The target is an acyl carrier protein from Alphaproteobacteria.

Target sequence: MTMEPSVIRQGLETIGMGPVRLNCALEGAELFGSAGLLNSLELVQFITALCELTRIDVEDFIHGGPEGLQGIFANVTALGSFLGTRLSMAMEA

Starting antibody Fv, numbered sequentially along each chain (H: marks heavy, L: light, and target residues have no prefix): VH: EVQLVESGGGLVQPGGSLRLSCAASGFTSSYSIYHWVRQAPGKGLEWVAVVFGSGIFANYADSVKGRFTISADTSKNTAYLQMNSLRAEDTAVYYCSRNDLVDGNLDKYWGQGTLVTVSS VL: DIQMTQSPSSLSASVGDRVTITCRASQDVYDSGAWYQQKPGKAPKLLIYSNSDLASGVPSRFSGSRSGTDFTLTISSLQPEDFATYYCQQINVDEFKFTFGQGTKVEIK

A model of the two together, with the target as the first chain:
């Protein structure tokens, strides 16, 4: 099951991202980094919105392994892969 | 009109407890971030705690961790700071602030502060 | 925790002067720098966020910039209403923590 695109869109909408930036994100623009769409405050809000939507703990994002936050939030494809792994594990648990 | 009003400050003995409230009105954004920031007399600003969303996540400065608890009640548009095991160094004006972030544009609102004095 | 070292701790300047205040973070941070102005007896007021974005209603004489872990607030032409204490702030996104510098008092000469 690939719910990640719907969850990512909902998370970005929840933090108040406007339609222009939202479309850029969904088309593969960098989310967080030197040219990223999200500033640091938007990133921490987005993480907590995703946690409400997915039941993933905030700590799993913060300590998400060697990828780091810039890796996890490089773009929607990278974020989708991260979420897909955690949601598959949560559904099996 | 957007407004934040702190309450609950006062004089308390060391080891005592207080609960601060931050009542918000006039905000239109659905996602909220509340902070508590304190300022000891004659000193600079110190971040104390943050709470995100409906209370999904909170975090604290090391100096207050384990003694203070921040929370939010979205039905009342109010944030709280429960302060336990108070010490003299907790004496400060406590400010509540709330971010209003829309499409990357940040507005930040502050209350006028409530004084907490911890003294024998 | 990130520590923020702000300099100078105080300065005296005349109306019209260019004023520069620097804040150094103890470790690498993202683009999270903020600057606040505070006058005696008042709550702080946000001036700059995301290192260089001007908050609503803040005059264009205020600007912010970043070089590595050094963050700078500049007032291009100091006005009488700018005498206040200024604080930098950073977000540690890896820990969801926030840290202020110790402040810089700007006084009229």
């Amino acid at each position: 099951m690939t719910m990640e695109p719907s969850v990512i869109r909902q998370g970005l909408e929840t933090i108040g991202m406007g339609p222009v930036r939202l479309n850029c994100a969904l088309e593969g623009a960098e989310l967080f980094g030197s040219a990223g769409l999200l500033n640091s405050l938007e990133l921490v809000q987005f993480i907590t919105a995703l946690c409400e939507l997915t039941r993933i703990d905030v700590e799993d994002f913060i300590h998400g392994g060697p990828e780091g936050l810039q890796g996890i939030f490089a773009n929607v494809t990278a974020l989708g892969s991260f979420l897909g792994t955690r949601l598959s594990m949560a559904m099996e648990a | 009109e957007v407004q934040l009003v702190e309450s609950g400050g006062g004089l308390v003995q060391p080891g005592g407890s207080l609960r601060l409230s931050c009542a918000a009105s006039g905000f239109t954004s659905s996602y909220s971030i509340y902070h508590w920031v304190r300022q000891a007399p004659g000193k600079g600003l110190e971040w104390v705690a943050v709470v995100f969303g409906s209370g999904i996540f909170a975090n604290y400065a090391d100096s207050v961790k384990g003694r203070f608890t921040i929370s939010a009640d979205t039905s009342k548009n109010t944030a709280y700071l429960q302060m336990n095991s108070l010490r003299a160094e907790d004496t400060a004006v406590y400010y509540c602030s709330r971010n209003d972030l829309v499409d990357g544009n940040l507005d930040k609102y502050w209350g006028q502060g409530t004084l907490v004095t911890v003294s024998s | 925790d990130i520590q923020m070292t702000q300099s100078p701790s105080s300065l005296s300047a005349s109306v019209g002067d260019r004023v520069t205040i620097t804040c150094r973070a103890s470790q690498d941070v993202y683009d999270s720098g903020a600057w606040y102005q505070q006058k005696p007896g008042k709550a702080p007021k946000l001036l700059i966020y995301s290192n260089s974005d001007l908050a609503s209603g803040v005059p264009s004489r205020f600007s912010g910039s970043r070089s590595g872990t050094d963050f700078t607030l500049t007032i291009s032409s100091l006005q009488p209403e700018d005498f206040a204490t200024y604080y930098c702030q950073q977000i540690n996104v890896d820990e969801f923590k926030f840290t202020f510098g110790q402040g810089t008092k700007v006084e009229i000469k």

Every structure and binding outcome here comes from prediction, and none from measurement.

## Design 1

The starting Fv is our incumbent, the best design so far. Consider H:S30T + H:F52I + L:F96Y. H:S30 has no lasting contact, H:F52 rests on V44 and T48, and L:F96 lies against V44, I47, V58 and I62. If the incumbent acquires these edits, which way does predicted binding move?

Result: Far downward. No reliable placement emerges. A tyrosine hydroxyl may be unwelcome in that hydrophobic patch, but any of the edits could be responsible.

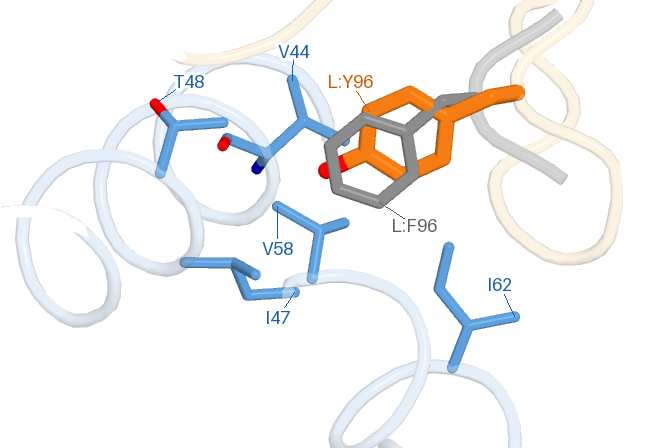
L:F96Y, overlaid on the earlier pose near V44, I47, V58 and I62, with the old side chain gray, the new one orange and the target blue. In every panel, a dashed line is a polar contact in that particular model; the text follows the consensus of the predictions, so the two can differ.

## Design 2

In H:F57S + L:Y30F, the old H:F57 touches V58, while L:Y30 meets F32 and Q70. How would you summarise the consequence for binding?

Result: Greatly reduced predicted binding. The complex cannot be modelled with confidence. Serine probably offers V58 too little nonpolar surface, though the lost tyrosine hydroxyl is also a suspect.

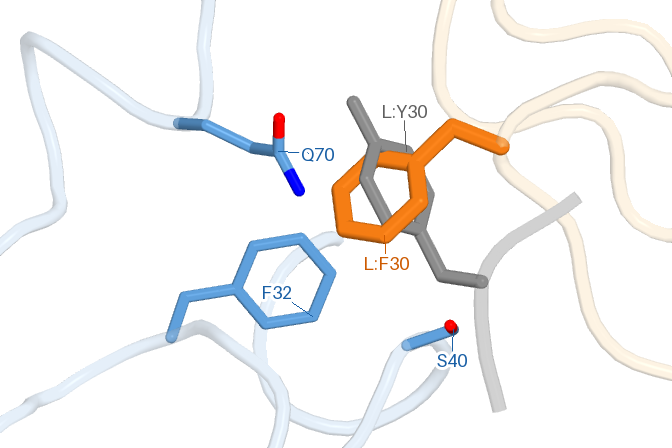
L:Y30F beside F32, S40 and Q70.

## Design 3

H:F52I + L:F96I replaces the ring over V44 and T48 and the ring among V44, I47, V58 and I62. Does it improve binding?

Result: Yes, a predicted improvement, and this becomes the incumbent. H:I52 keeps T48 and L:I96 keeps V44, while H:I56 loses T48. Shorter contact lists do not explain a gain; perhaps aliphatic side chains fit this helical face more comfortably. H:F52I is evidently tolerable, which shifts suspicion in design 1 toward its companions.

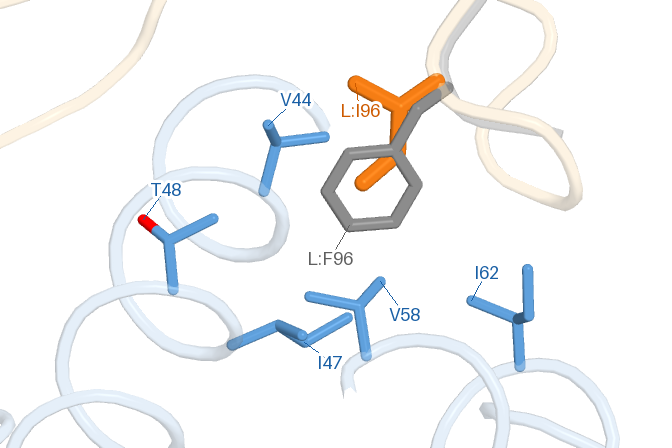
L:F96I with V44, I47, T48, V58 and I62.

## Design 4

H:I56V + H:L101V shortens two side chains. H:I56 contacts C51 and E52, and H:L101, in CDR-H3, contacts L41, E42 and Q45. What is your verdict: help, hindrance or neither?

Result: Neither, by prediction, so the incumbent stays. The valines give up C51 and E42 but keep the other partners, and L:I91 picks up S40. Modest trimming seems acceptable here.

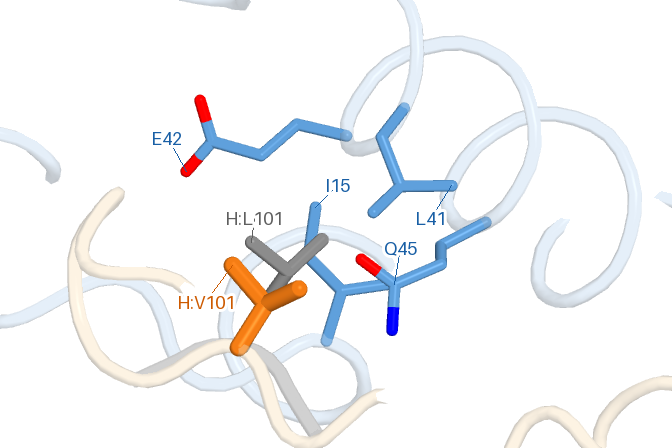
H:L101V among I15, L41, E42 and Q45.

## Design 5

Take H:D103E + L:I96V. H:D103 forms a salt bridge with R21 and hydrogen bonds with G16, G18 and R21, while L:I96 touches V44. Would these edits be worth keeping?

Result: No, predicted binding declines steeply. The Fv finds no dependable position. Glutamate preserves the charge, but its extra length may upset the close fit to the target's loop. Valine could also fall short of V44.

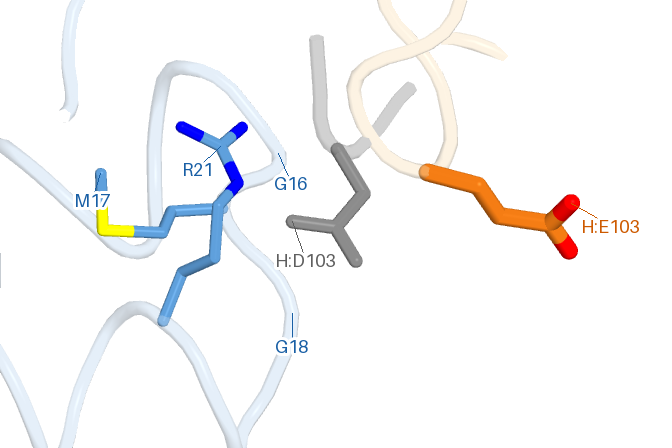
H:D103E, overlaid on the earlier pose by G16, M17, G18 and R21.

## Design 6

H:I56L + H:F57A alters neighbours in CDR-H2. H:I56 lies on C51 and E52, and H:F57 on T48 and V58. What is the net effect on binding?

Result: A large predicted loss. The docking is too uncertain to read contacts from. Both designs with a small residue at H:57 fare badly, suggesting that it needs hydrophobic bulk, although neither isolates that edit.

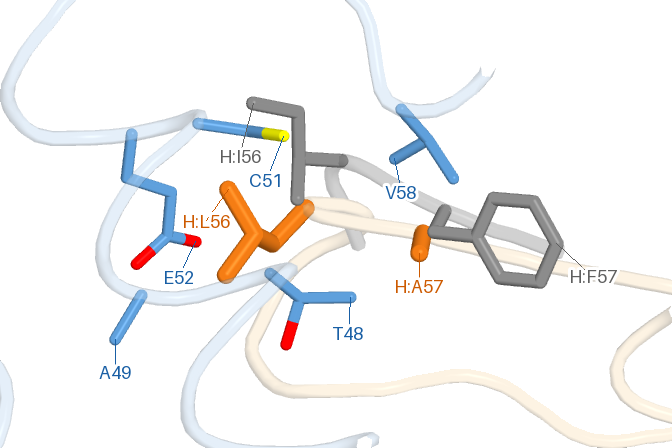
H:I56L + H:F57A, overlaid on the earlier pose near T48, C51, E52 and V58.

## Design 7

In H:N99D + L:I91F + L:E95S, both H:N99 and L:I91 start against L41, and L:E95 grazes I62. Which way would you expect binding to move?

Result: Upward, the prediction says, and we carry all three edits forward. L:F91 spans S40, L41 and V44, whereas H:D99 only brushes L41 and L:S95 has no regular partner. The ring's broader coverage is a plausible cause, but so is removing a charge near hydrophobic I62, and the credit cannot be divided.

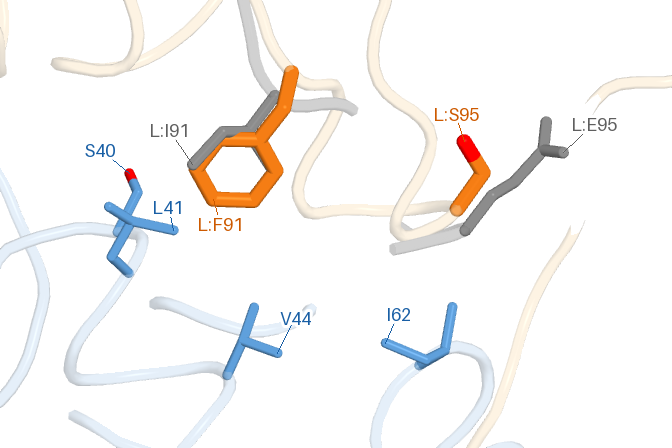
L:I91F + L:E95S with S40, L41, V44 and I62.

## Design 8

Now consider H:Y31N + H:V102L. H:Y31, in CDR-H1, stretches across T14, I15, Q45, A49 and E52 and hydrogen bonds to the A49 backbone. H:V102 skims G16. What is the consequence for binding?

Result: Reduced predicted binding. H:N31 manages only a hydrogen bond to the T14 backbone, and H:L102 settles against G16. That added contact probably cannot repay the surface the tyrosine covered.

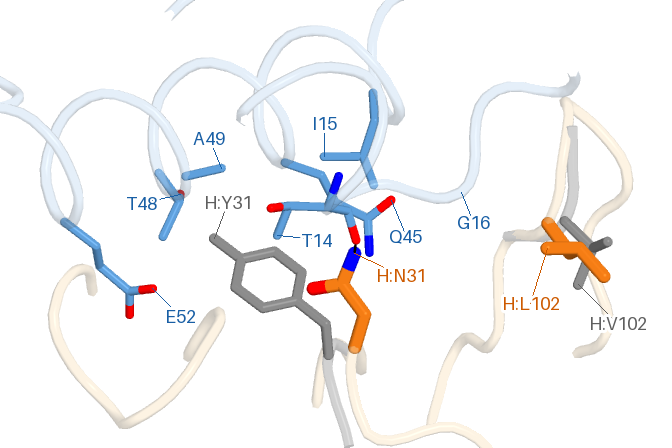
H:Y31N + H:V102L near T14, I15, G16, Q45, A49 and E52.

## Design 9

For H:S32P + H:F57L, H:S32 begins at the fringe of Q45, and H:F57 rests on V58. Is this variant an improvement?

Result: Yes, it is predicted to bind better and becomes the incumbent. H:L57 reaches both T48 and V58, so this position seems to need hydrophobic bulk but no ring. H:P32 makes no lasting contact, yet its neighbour H:Y31 gains T48 and a backbone hydrogen bond to Q45. Proline may be shaping the loop, and either edit could supply the gain.

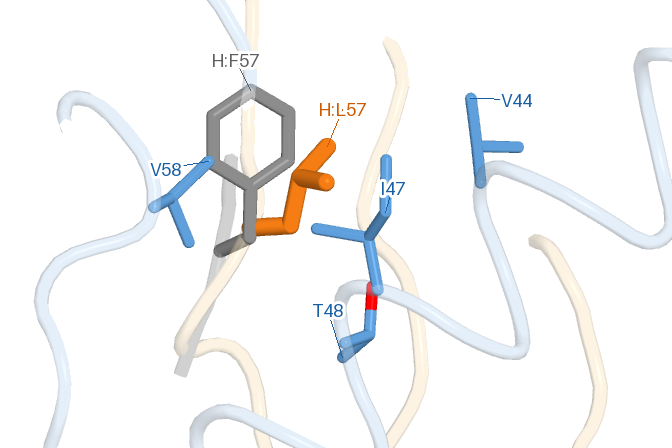
H:F57L beside V44, I47, T48 and V58.

## Design 10

Take H:Y31D + H:V102A + L:F98R. H:Y31 covers T14, I15 and the helix from Q45 to E52, H:V102 lightly touches G16, and L:F98 sits on L41. Help, hindrance or neither?

Result: A severe hindrance, as modelled. No convincing complex forms. Aspartate would put a negative charge near E52, and arginine a positive one against nonpolar L41. Either could be costly.

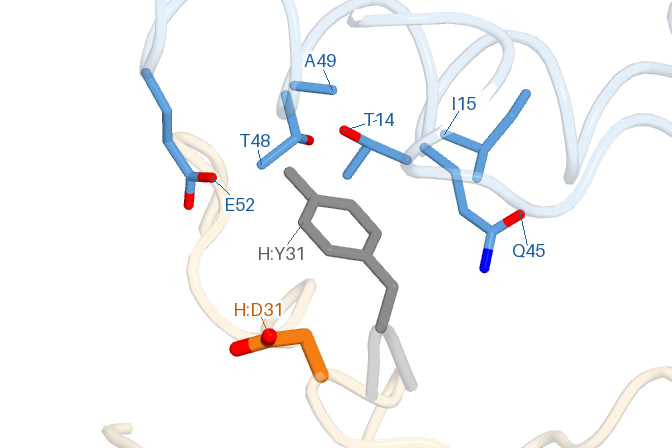
H:Y31D, overlaid on the earlier pose by T14, Q45, T48, A49 and E52.

## Design 11

L:Y30D + L:N51D adds two acids. L:Y30 contacts F32 and Q70, while L:N51 has no regular partner. Are they worth adopting?

Result: Not especially; predicted binding hardly changes, and the incumbent stays. L:D30 merely grazes S40, L:D51 remains unengaged, and L:D31 loses its bond to the S40 backbone. The tyrosine's contacts appear dispensable, which makes H:F57S the likelier problem in design 2.

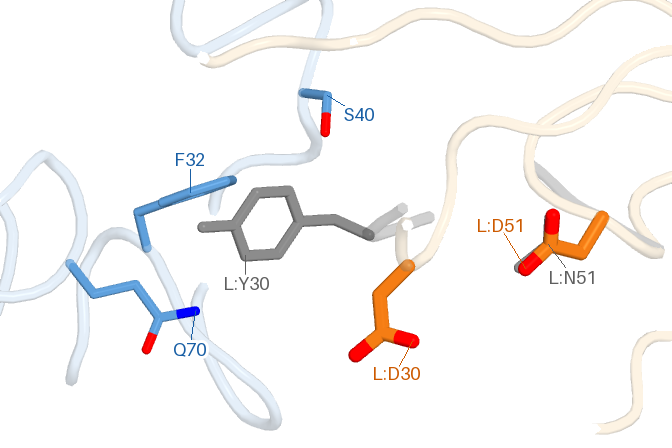
L:Y30D + L:N51D, with F32, S40 and Q70 shown.

## Design 12

H:Y31R + L:Y30W replaces the tyrosine that spans T14 to E52 and the one against F32 and Q70. What is the net effect?

Result: Essentially none is predicted, and neither edit is kept. H:R31 holds T14 and A49, hydrogen bonds with Q45 and T48, and forms a salt bridge with E52. L:W30 adds G33, but H:S54 loses its bonds to E52. Arginine's long stem and charged tip apparently substitute for tyrosine without surpassing it.

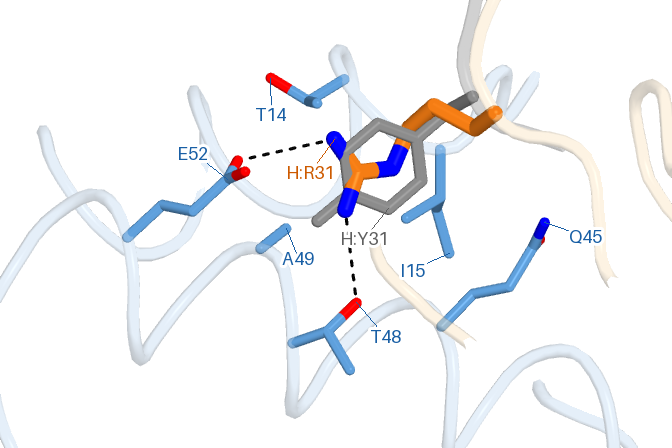
H:Y31R among T14, Q45, T48, A49 and E52.

## Design 13

Consider H:I33N + H:G104D + L:D31L. H:I33 leans on Q45, the H:G104 backbone bonds to E42, and L:D31 touches N39 and hydrogen bonds with S40. Which direction does binding take?

Result: Downward, according to the prediction. H:N33 stays on Q45 and adds a hydrogen bond. H:D104 keeps the backbone bond but brings its charge close to E42, and L:L31 loses touch with the target. Repulsion and the lost S40 bonds are both likely costs.

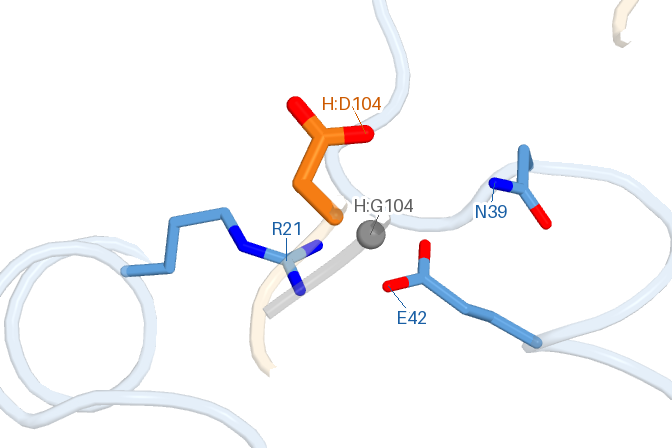
H:G104D near R21, N39 and E42.

## Design 14

In H:I33V + H:S54Q + H:L106I, the old residues respectively touch Q45, hydrogen bond with E52 and brush L41. How would you sum up the effect?

Result: Predicted binding is about unaltered, so the incumbent stands. H:V33 retains Q45, H:I106 closes on L41, and H:Q54 lets go of E52. The H:G104 backbone also gains a bond to N39. Either these changes offset one another or the serine's bonds contribute little.

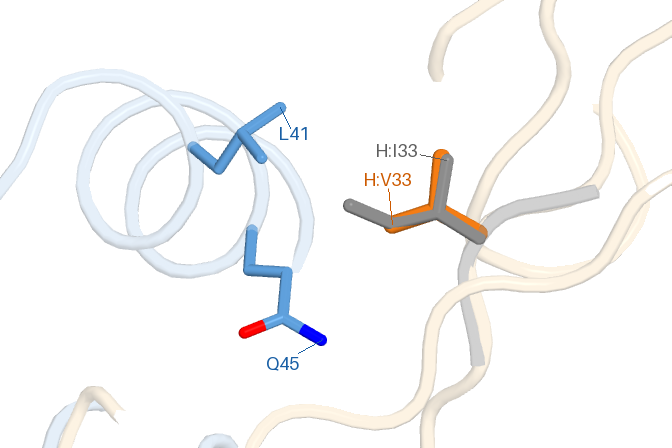
H:I33V beside L41 and Q45.

## Design 15

H:Y31I + L:Y30D again changes both tyrosines, the first lying over T14, I15 and Q45 to E52, the second against F32 and Q70. Does binding improve?

Result: No; it is predicted to be neither better nor worse, and the edits are dropped. H:I31 keeps T14, Q45 and A49, while L:D30 touches F32 and hydrogen bonds to Q70. Isoleucine, arginine and tyrosine all offer nonpolar surface that asparagine and aspartate largely lack, which may be what H:31 needs.

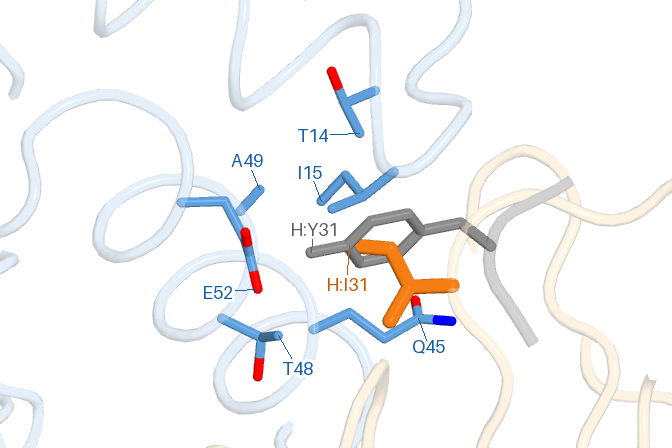
H:Y31I with T14, Q45, T48, A49 and E52.

## Design 16

H:G53Y + L:S32T + L:V93L enlarges three residues. H:G53 just reaches E52, L:S32 just reaches S40, and L:V93 contacts F32, S40 and L69. Do these help or hinder?

Result: Neither, really, in the prediction; the incumbent remains. H:Y53 lies against E52, L:T32 still only skims S40, and L:L93 trades S40 for L43. Meanwhile H:Y31 loses its packing against E52, and H:L57 loses T48. The added bulk seems simply to redistribute contacts.

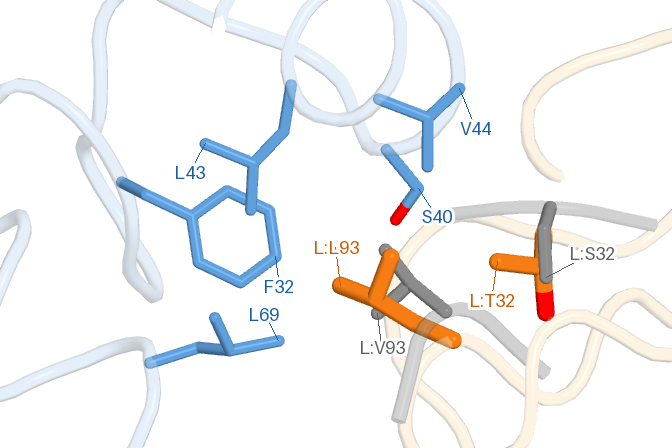
L:V93L + L:S32T near F32, S40, L43 and L69.

## Design 17

Take H:L101A + L:D31S. H:L101 covers L41 and Q45, and L:D31 engages N39 and S40. Would you keep these for binding?

Result: No, predicted binding declines. H:A101 only brushes I15, E42 and Q45, and L:S31 has no lasting contact. L:V93 also loses S40 and L69, though L:Y30 picks up L69 and H:L106 picks up L41. Alanine may be too short where valine sufficed, but this is also another weaker design lacking L:D31.

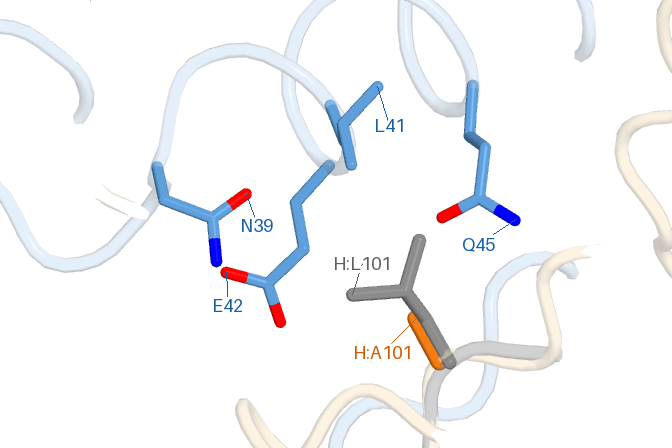
H:L101A among N39, L41, E42 and Q45.

## Design 18

In H:I33G + L:Y30L, the old residues contact Q45 and the F32 and Q70 pair, respectively. What is the net effect on binding?

Result: A predicted net loss. H:G33 leaves Q45, and L:L30 keeps only F32. L:D31 loses N39 and its bond to the S40 backbone, and H:D103 no longer lies against G18. Since L:30 accepts quite different residues, glycine is the likelier cause, perhaps by uncovering Q45 or loosening CDR-H1.

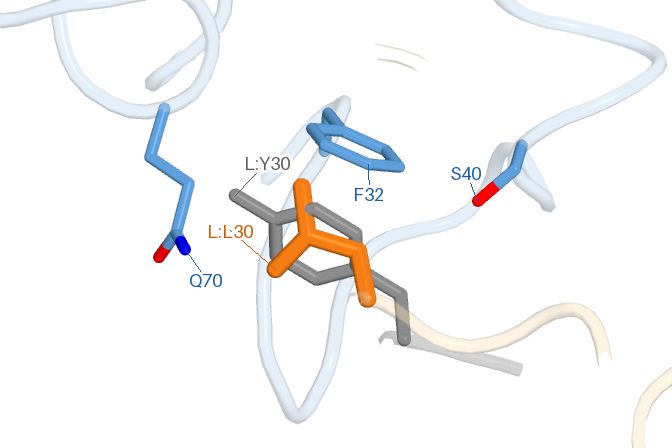
L:Y30L beside F32, S40 and Q70.

## What the target asks of a binder

The best design is design 9, carrying H:S32P + H:F52I + H:F57L + H:N99D + L:I91F + L:E95S + L:F96I. It is predicted to bind far better than the start, with a confidently modelled interface.

Final sequence: VH: EVQLVESGGGLVQPGGSLRLSCAASGFTSSYPIYHWVRQAPGKGLEWVAVVIGSGILANYADSVKGRFTISADTSKNTAYLQMNSLRAEDTAVYYCSRDDLVDGNLDKYWGQGTLVTVSS VL: DIQMTQSPSSLSASVGDRVTITCRASQDVYDSGAWYQQKPGKAPKLLIYSNSDLASGVPSRFSGSRSGTDFTLTISSLQPEDFATYYCQQFNVDSIKFTFGQGTKVEIK

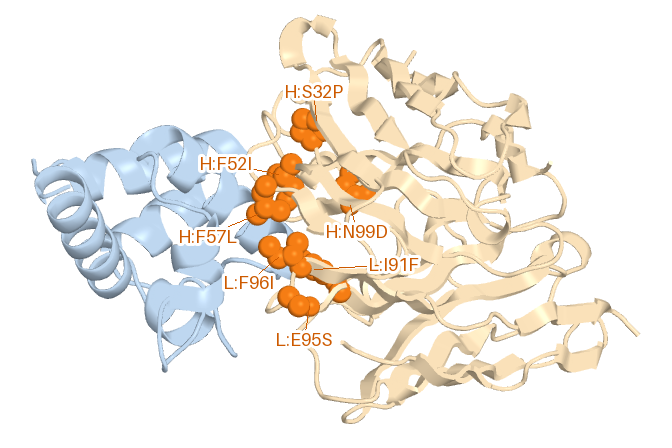
The whole final complex, with the target pale blue, the binder pale orange and side chains that differ from the start as orange spheres.

The predictions favor hydrophobic coverage of the helical face bearing L41, V44, Q45 and T48, extending to V58 and I62. Aliphatic residues suit H:52, H:57 and L:96, while phenylalanines at L:91 and L:98 meet L41. H:33 and H:101 can be as small as valine. H:31 appears to need enough nonpolar surface to span T14 and A49, whether from tyrosine, isoleucine or arginine.

Around that core, the predictions favor keeping H:D103 against G16, G18 and R21, H:G104 beside E42, and L:D31 at N39 and S40. L:30 and H:54 look more forgiving.

They disfavor tiny side chains at H:33, H:57 and H:101, short polar ones at H:31, new acids near E42 or E52, and polar or charged groups on the hydrophobic patches. Because every design combines edits, each of these preferences remains an inference.